# Shaping a nanobody against a SnoaL-like domain protein

The target is a SnoaL-like domain protein from Gammaproteobacteria. Its site combines a helical stretch rich in acidic residues with neighboring strands and loops that offer methionines and leucines.

Target sequence: MTDQIDTADHILELERMTSRLLATGDVDKMMEYMAEDVKLLNPGMELLVGNHHEKEGLEAARDTEGLDMSFQPTGAEISSSGDMAFAYGEISMKLPDGSQQTEKYVTIWRKKHGKWQVVLQARNANE

Starting nanobody: QVQLVESGGGLVQAGGSLRLSCTASGRTIDYYDMAWFRQAPGKEREFLATVKAFDDSTYYMDSVKGRFTISRDKGKNTVYLQMDSLKPEDTAVYYCTAIHVQYPEIEYWGQGTQVTVSS

In silico complex, binder last:
């Protein structure tokens, strides 16, 4: 039972670490946690597959004046096999026009060859 | 930052044609849905057409469908609006826009180009 609890706490630690990487704009380091074929689900957009979409998007967001994005994980759960997990939480955004928006999100993590990577990321608008 | 610059506007007689261009600088448009809007004096801004990133699928409002054609040239980082069979009610300032497909909070607008269609 302790391995399952510690592994869920490990997923929360990964989420908190990637939240800090977003805040500092370290896109290259964040991409180490993104599977090559990650699935990206955004409101109003077509499904995107491939971590290059996230890399270019994070670089574009970092370079956009007045845009400030952050997320905070709320919780995580892990499979009995210990090789799949999900985490969820809230997204806060300050837009270039000075307005603020919030969303909720889920990430799906998979452990492969001793490494955890995000295989699916979904954003869900609150409005 | 992405900067969008429209060109190709001007005066044309009804029934005529114009081709608008929108050239982007700063970043490639490959990751953006590109669109054209217009605004006539005293009216609200109106969406006209879009070309989607990656597969270049297009969508048109009924008011321009069949007369206007949007296209993308990735090599020139440029989007076009070919306008045929122009009518006086097409008179407006035309704007190019770019919306990032992964982070749609990233949205850019050009300065606009005037199109005037005379009777």
């Amino acid at each position: 039972m302790t391995d399952q609890i510690d592994t869920a706490d490990h997923i929360l630690e990964l989420e908190r670490m990637t939240s800090r990487l977003l805040a500092t704009g370290d896109v290259d380091k964040m991409m180490e946690y993104m599977a090559e074929d990650v699935k990206l689900l955004n409101p109003g957009m077509e499904l995107l597959v491939g971590n290059h979409h996230e890399k270019e998007g994070l670089e574009a967001a970092r370079d956009t004046e007045g845009l400030d994005m952050s997320f905070q994980p709320t919780g995580a759960e892990i499979s009995s096999s210990g090789d799949m997990a999900f985490a969820y939480g809230e997204i806060s955004m300050k837009l270039p026009d000075g307005s603020q928006q919030t969303e909720k999100y889920v990430t799906i993590w998979r452990k492969k060859h001793g490494k955890w990577q995000v295989v699916l990321q979904a954003r869900n608008a609150n409005e | 930052q992405v900067q969008l610059v429209e060109s190709g506007g001007g005066l044309v007689q009804a029934g005529g044609s114009l081709r608008l261009s929108c050239t982007a600088s700063g970043r490639t448009i490959d990751y953006y849905d590109m669109a054209w809007f217009r605004q006539a004096p005293g009216k609200e801004r109106e969406f006209l057409a879009t070309v989607k990133a990656f597969d270049d699928s297009t969508y048109y409002m009924d008011s321009v469908k069949g007369r206007f054609t949007i296209s993308r040239d990735k090599g020139k980082n440029t989007v076009y609006l070919q306008m045929d069979s122009l009518k006086p009610e097409d008179t407006a300032v035309y704007y190019c826009t770019a919306i990032h497909v992964q982070y749609p909070e990233i949205e850019y607008w050009g300065q606009g180009t005037q199109v005037t269609v005379s009777s």

Every structure and binding outcome here is computed rather than measured. Numbering runs sequentially along each chain, without an antibody scheme. Each step is compared with the reference, the best design so far.

## Step 1: Y31L

How does Y31L, in CDR1, look for binding?

Result: Very poor; predicted binding deteriorates sharply.

The binder's Tyr31 rests against target Glu56 on the helix. With leucine, the complex cannot be modelled reliably, so we can only infer that a branched side chain replaces the flat ring badly.

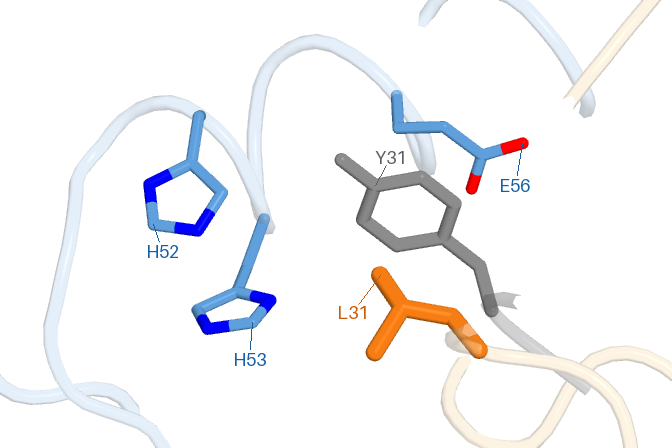
Y31L near target His53 and Glu56, with the old side chain gray, the new one orange and target residues blue. The close-ups each come from a single predicted structure, whose polar contacts are dashed; a bond that most other predictions lack is treated as absent in the text.

## Step 2: V101R

Is binding diminished by V101R, in CDR3?

Result: No, it is predicted to stay about level.

Like valine, arginine touches target Met45 and Leu48, and it adds a salt bridge to target Glu46. That pairing may only repay the cost of shedding water. The reference keeps valine.

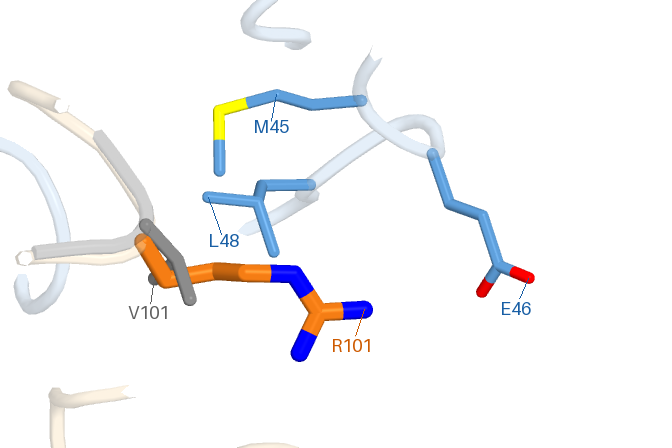
V101R beside target Met45, Glu46 and Leu48.

## Step 3: Q102H and Y108K

Should we prioritize the CDR3 swaps Q102H and Y108K?

Result: No; computed binding falls steeply.

Histidine preserves glutamine's hydrogen bonds to target Asn42 and Glu54, but lysine loses tyrosine's bond to target Thr64. The binder's Val101 and Tyr103 also shed some packing. We cannot assign the damage to either swap alone.

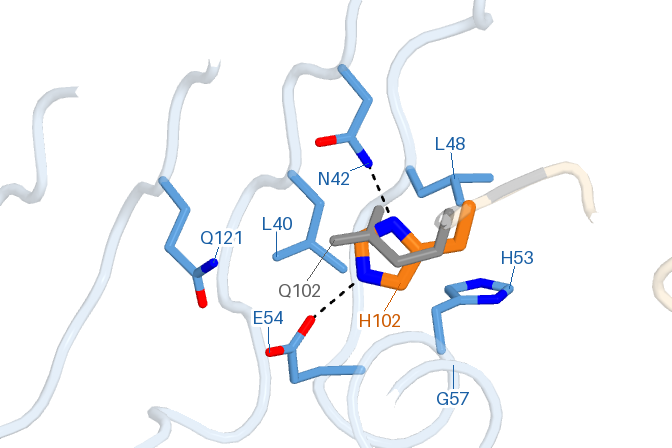
Q102H among target Leu40, Asn42, Leu48 and Glu54.

## Step 4: V101P and Y103F

If the reference acquires V101P and Y103F, which way does binding move?

Result: Downward, the prediction says.

Proline keeps target Met45 but loses Leu48. Phenylalanine lacks the hydroxyl that bonds to target Glu54, and the binder's Gln102 loses that partner too. Leaving the acid without these donors may be costly, though proline could also distort CDR3.

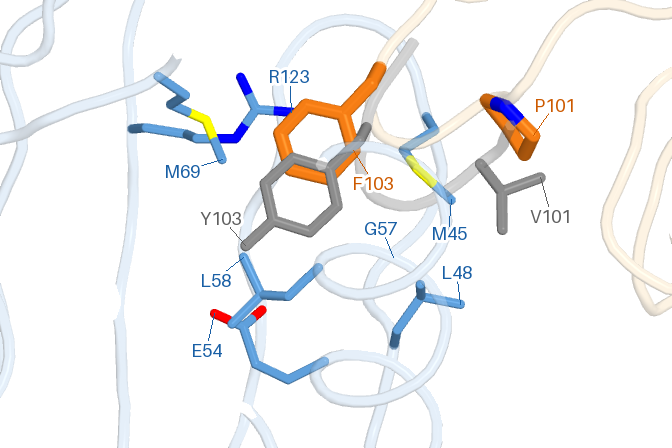
V101P and Y103F with target Met45, Glu54 and Met69.

## Step 5: P104Y and Y108L

How do P104Y and Y108L look together?

Result: Poor; modelled binding weakens.

The binder's Pro104 lies against target Met45, whereas tyrosine only grazes target Gln101 and Glu103. Leucine cannot keep the hydrogen bond to target Thr64. Either loss could matter, as could giving up proline's rigidity in CDR3.

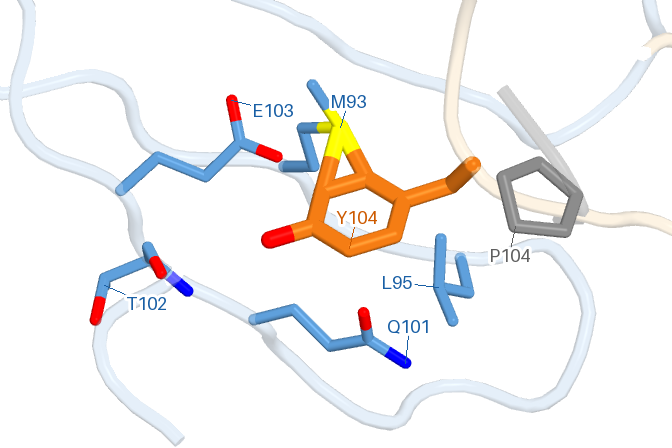
P104Y near target Gln101 and Glu103, with the old binder laid onto the new pose.

## Step 6: I106Y

Does I106Y, in CDR3, diminish binding?

Result: Yes, the predicted loss is large.

Isoleucine fits a nonpolar patch formed by target Ala60, Ala61 and Leu67. Tyrosine, probably too bulky for it, meets target Thr64 and Pro96 instead. The binder's His100 also loses its hydrogen bond to target Glu56.

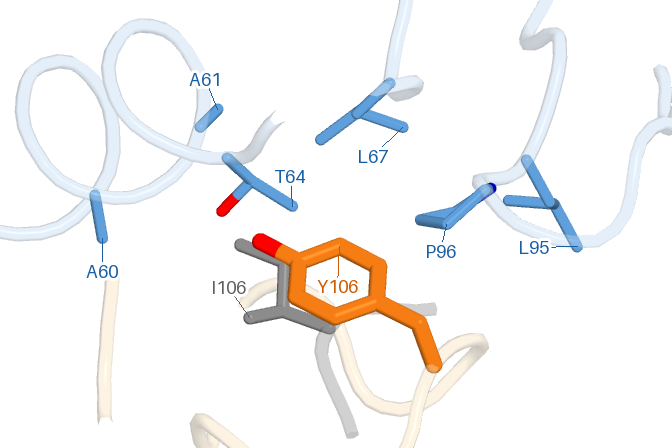
I106Y near target Ala60, Thr64, Leu67 and Pro96, with the old binder laid onto the new pose.

## Step 7: E105F

Does E105F deserve priority when we choose binders to make?

Result: Yes; predicted binding rises, and this becomes the reference.

The CDR3 glutamate forms a salt bridge with target Arg123, but sits against nonpolar target Met93 and Leu95, close to the like charge of target Glu103. Phenylalanine gives up the bridge, keeps the packing and reaches target Leu67. Removing an awkwardly placed charge plausibly helps. Elsewhere, the binder's Tyr31 gains a hydrogen bond to target His53.

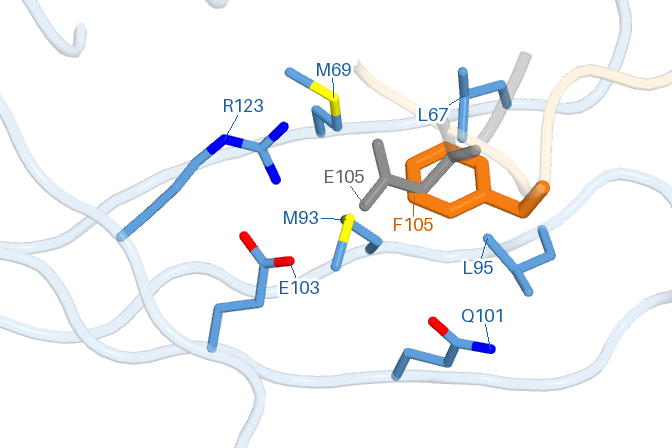
E105F among target Leu67, Met93, Leu95, Glu103 and Arg123.

## Step 8: Y31N and Y32F

Suppose CDR1 takes on Y31N and Y32F: where does binding go?

Result: Far downward, by computation.

Asparagine hydrogen-bonds to target His53 and Glu56 but loses the ring's packing against His53. Binder position 32 only skims the helix with either residue. Polar bonds may be no substitute for the ring, although the paired swaps leave that uncertain.

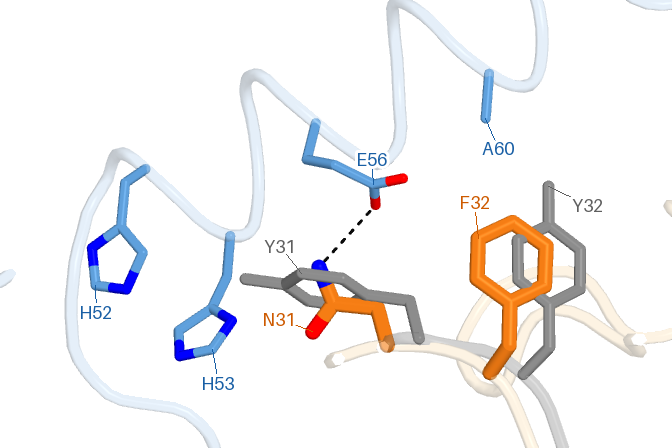
Y31N and Y32F beside target His53, Glu56 and Ala60.

## Step 9: V101Y

What is the outlook for V101Y?

Result: Unremarkable, with predicted binding about the same.

Tyrosine keeps valine's contact with target Met45, adds target Leu48 and hydrogen-bonds to target His53. Meanwhile the binder's Tyr31 loses its hold on that histidine, so gain and loss may cancel. Valine stays.

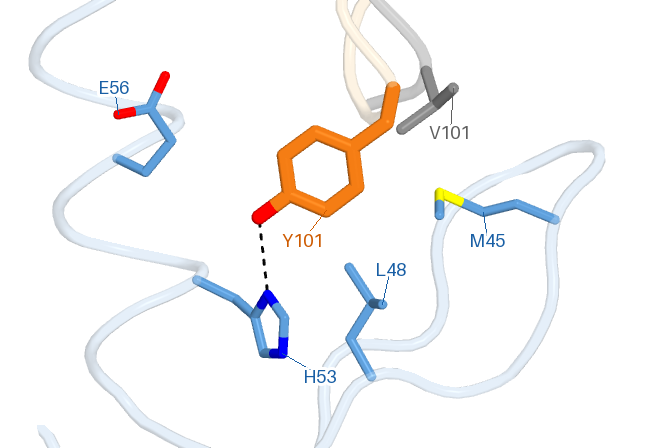
V101Y with target Met45, Leu48 and His53.

## Step 10: I99T

Is binding weaker in the I99T variant?

Result: No, it is essentially undiminished in the model.

Neither isoleucine nor the more polar threonine makes lasting contact with the target from this CDR3 position, which likely explains the indifference. The swap is not carried forward.

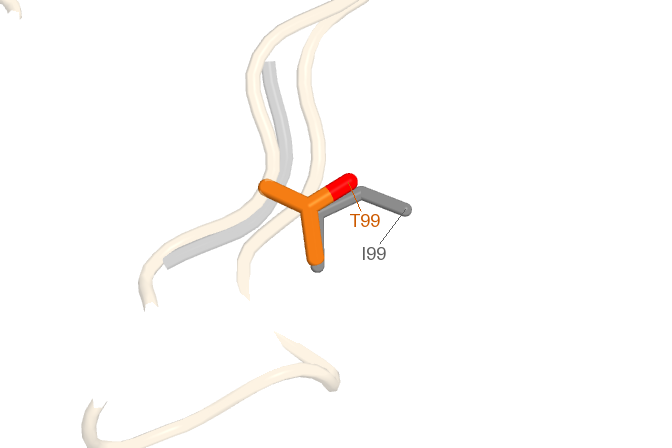
I99T, with no target residue close enough to draw.

## Step 11: F105G and Y108R

Should we prioritize F105G combined with Y108R?

Result: Yes; computed binding improves, and both swaps enter the reference.

Glycine gives up phenylalanine's packing and merely brushes target Thr64, Leu95 and Pro96. Arginine loses tyrosine's bond to target Thr64 and finds no stable partner. These local contacts do not explain the gain. However, the binder's Phe54 now meets target Met45 and Glu46, and its His100 meets target Ala60, suggesting that the nanobody settles differently. Neither swap can take sole credit.

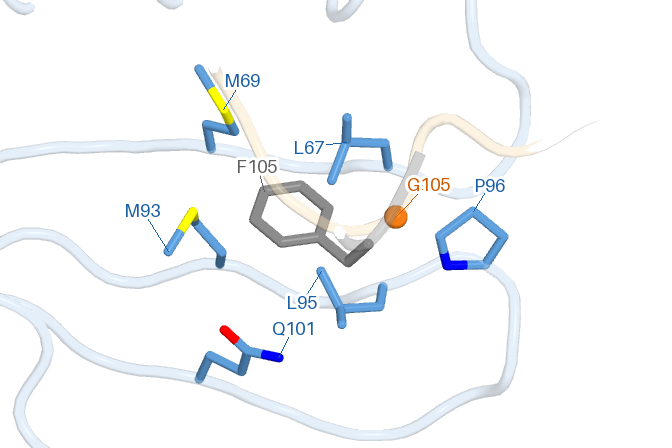
F105G near target Leu67, Met93, Leu95 and Pro96.

## Step 12: Y31F

Which direction would binding take with Y31F?

Result: Downward, as modelled.

Phenylalanine still lies against target His53 and Glu56 but cannot hydrogen-bond to the histidine. Since only the hydroxyl is removed, that bond appears to contribute beyond the ring's packing.

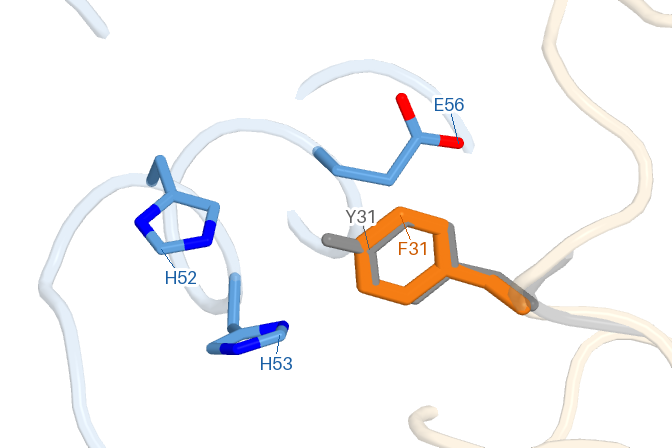
Y31F beside target His52, His53 and Glu56.

## Step 13: F54M and Y103G

How does binding look with F54M, in CDR2, plus Y103G?

Result: Very poor; it is predicted to deteriorate greatly.

In the reference, binder Phe54 covers target Met45, Glu46 and Leu48. Binder Tyr103 bonds to target Glu54 and nestles among target Gly57, Leu58, Met69 and Arg123. Without both rings, no trustworthy placement emerges, and we cannot separate their contributions.

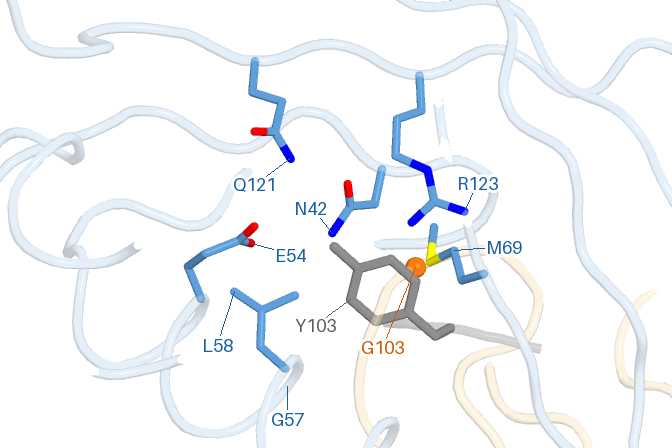
Y103G with target Glu54, Gly57, Leu58 and Met69.

## Step 14: Y103K

Is binding diminished by Y103K?

Result: Yes, severely, according to the prediction.

Lysine could in principle pair with target Glu54, yet the modelled complex is too uncertain to read. A flexible, charged chain probably cannot replace a ring that packs against target Gly57, Leu58 and Met69 while presenting a hydroxyl to the acid.

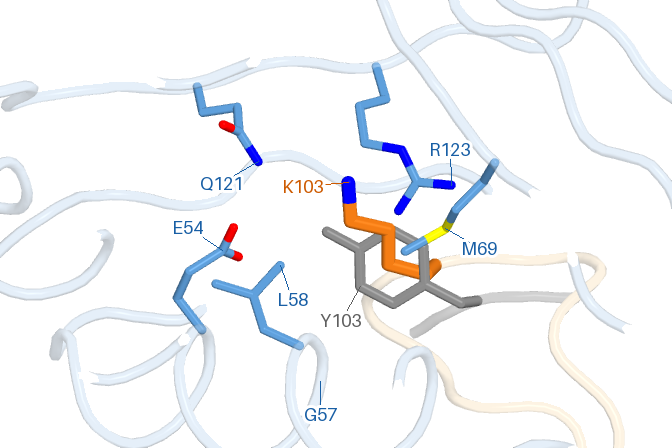
Y103K among target Glu54, Leu58, Met69 and Arg123.

## Step 15: G105W

Is G105W a swap to prioritize?

Result: No; expected binding drops a long way.

Tryptophan packs against target Met93 and Leu95, where glycine makes little contact. But binder Phe54, His100 and Pro104 lose target Glu46, Ala60 and Met93, respectively. The large ring may gain its contacts at the expense of the wider fit.

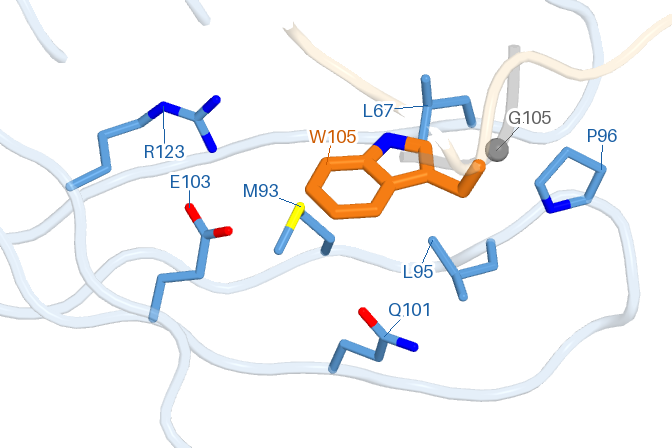
G105W near target Met93, Leu95 and Pro96.

## What this target wants

The best design comes from step 11. It differs from the start by E105G and Y108R and is predicted to bind far better, with a confidently modelled interface.

Final nanobody: QVQLVESGGGLVQAGGSLRLSCTASGRTIDYYDMAWFRQAPGKEREFLATVKAFDDSTYYMDSVKGRFTISRDKGKNTVYLQMDSLKPEDTAVYYCTAIHVQYPGIERWGQGTQVTVSS

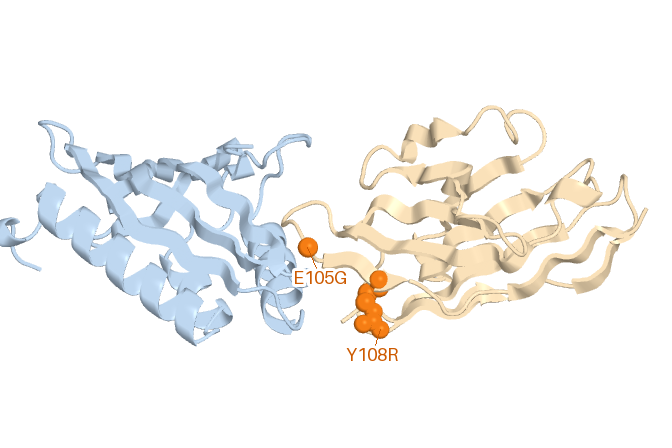
The final complex, with the target pale blue, the binder pale orange and the changed residues, E105G and Y108R, as orange spheres.

The predictions favor tyrosine at binder positions 31 and 103, where the rings pack and the hydroxyls reach target His53 and Glu54, respectively. They also favor compact, nonpolar Ile106 on the binder against target Ala60, Ala61 and Leu67.

Other modelled contacts look worth preserving, though no single swap tests them. Binder Arg27 pairs with target Glu56, Glu59 and Asp63, binder Gln102 supplies hydrogen bonds, and binder Phe54 and Pro104 cover methionine and leucine patches.

At binder position 105, the predictions prefer glycine, at least alongside Arg108, and disfavor glutamate and tryptophan. Binder position 99 tolerates threonine, and 101 tolerates arginine or tyrosine, without clear gain. They argue against stripping the key tyrosines of ring or hydroxyl, and against bulk that wins a local contact while displacing others.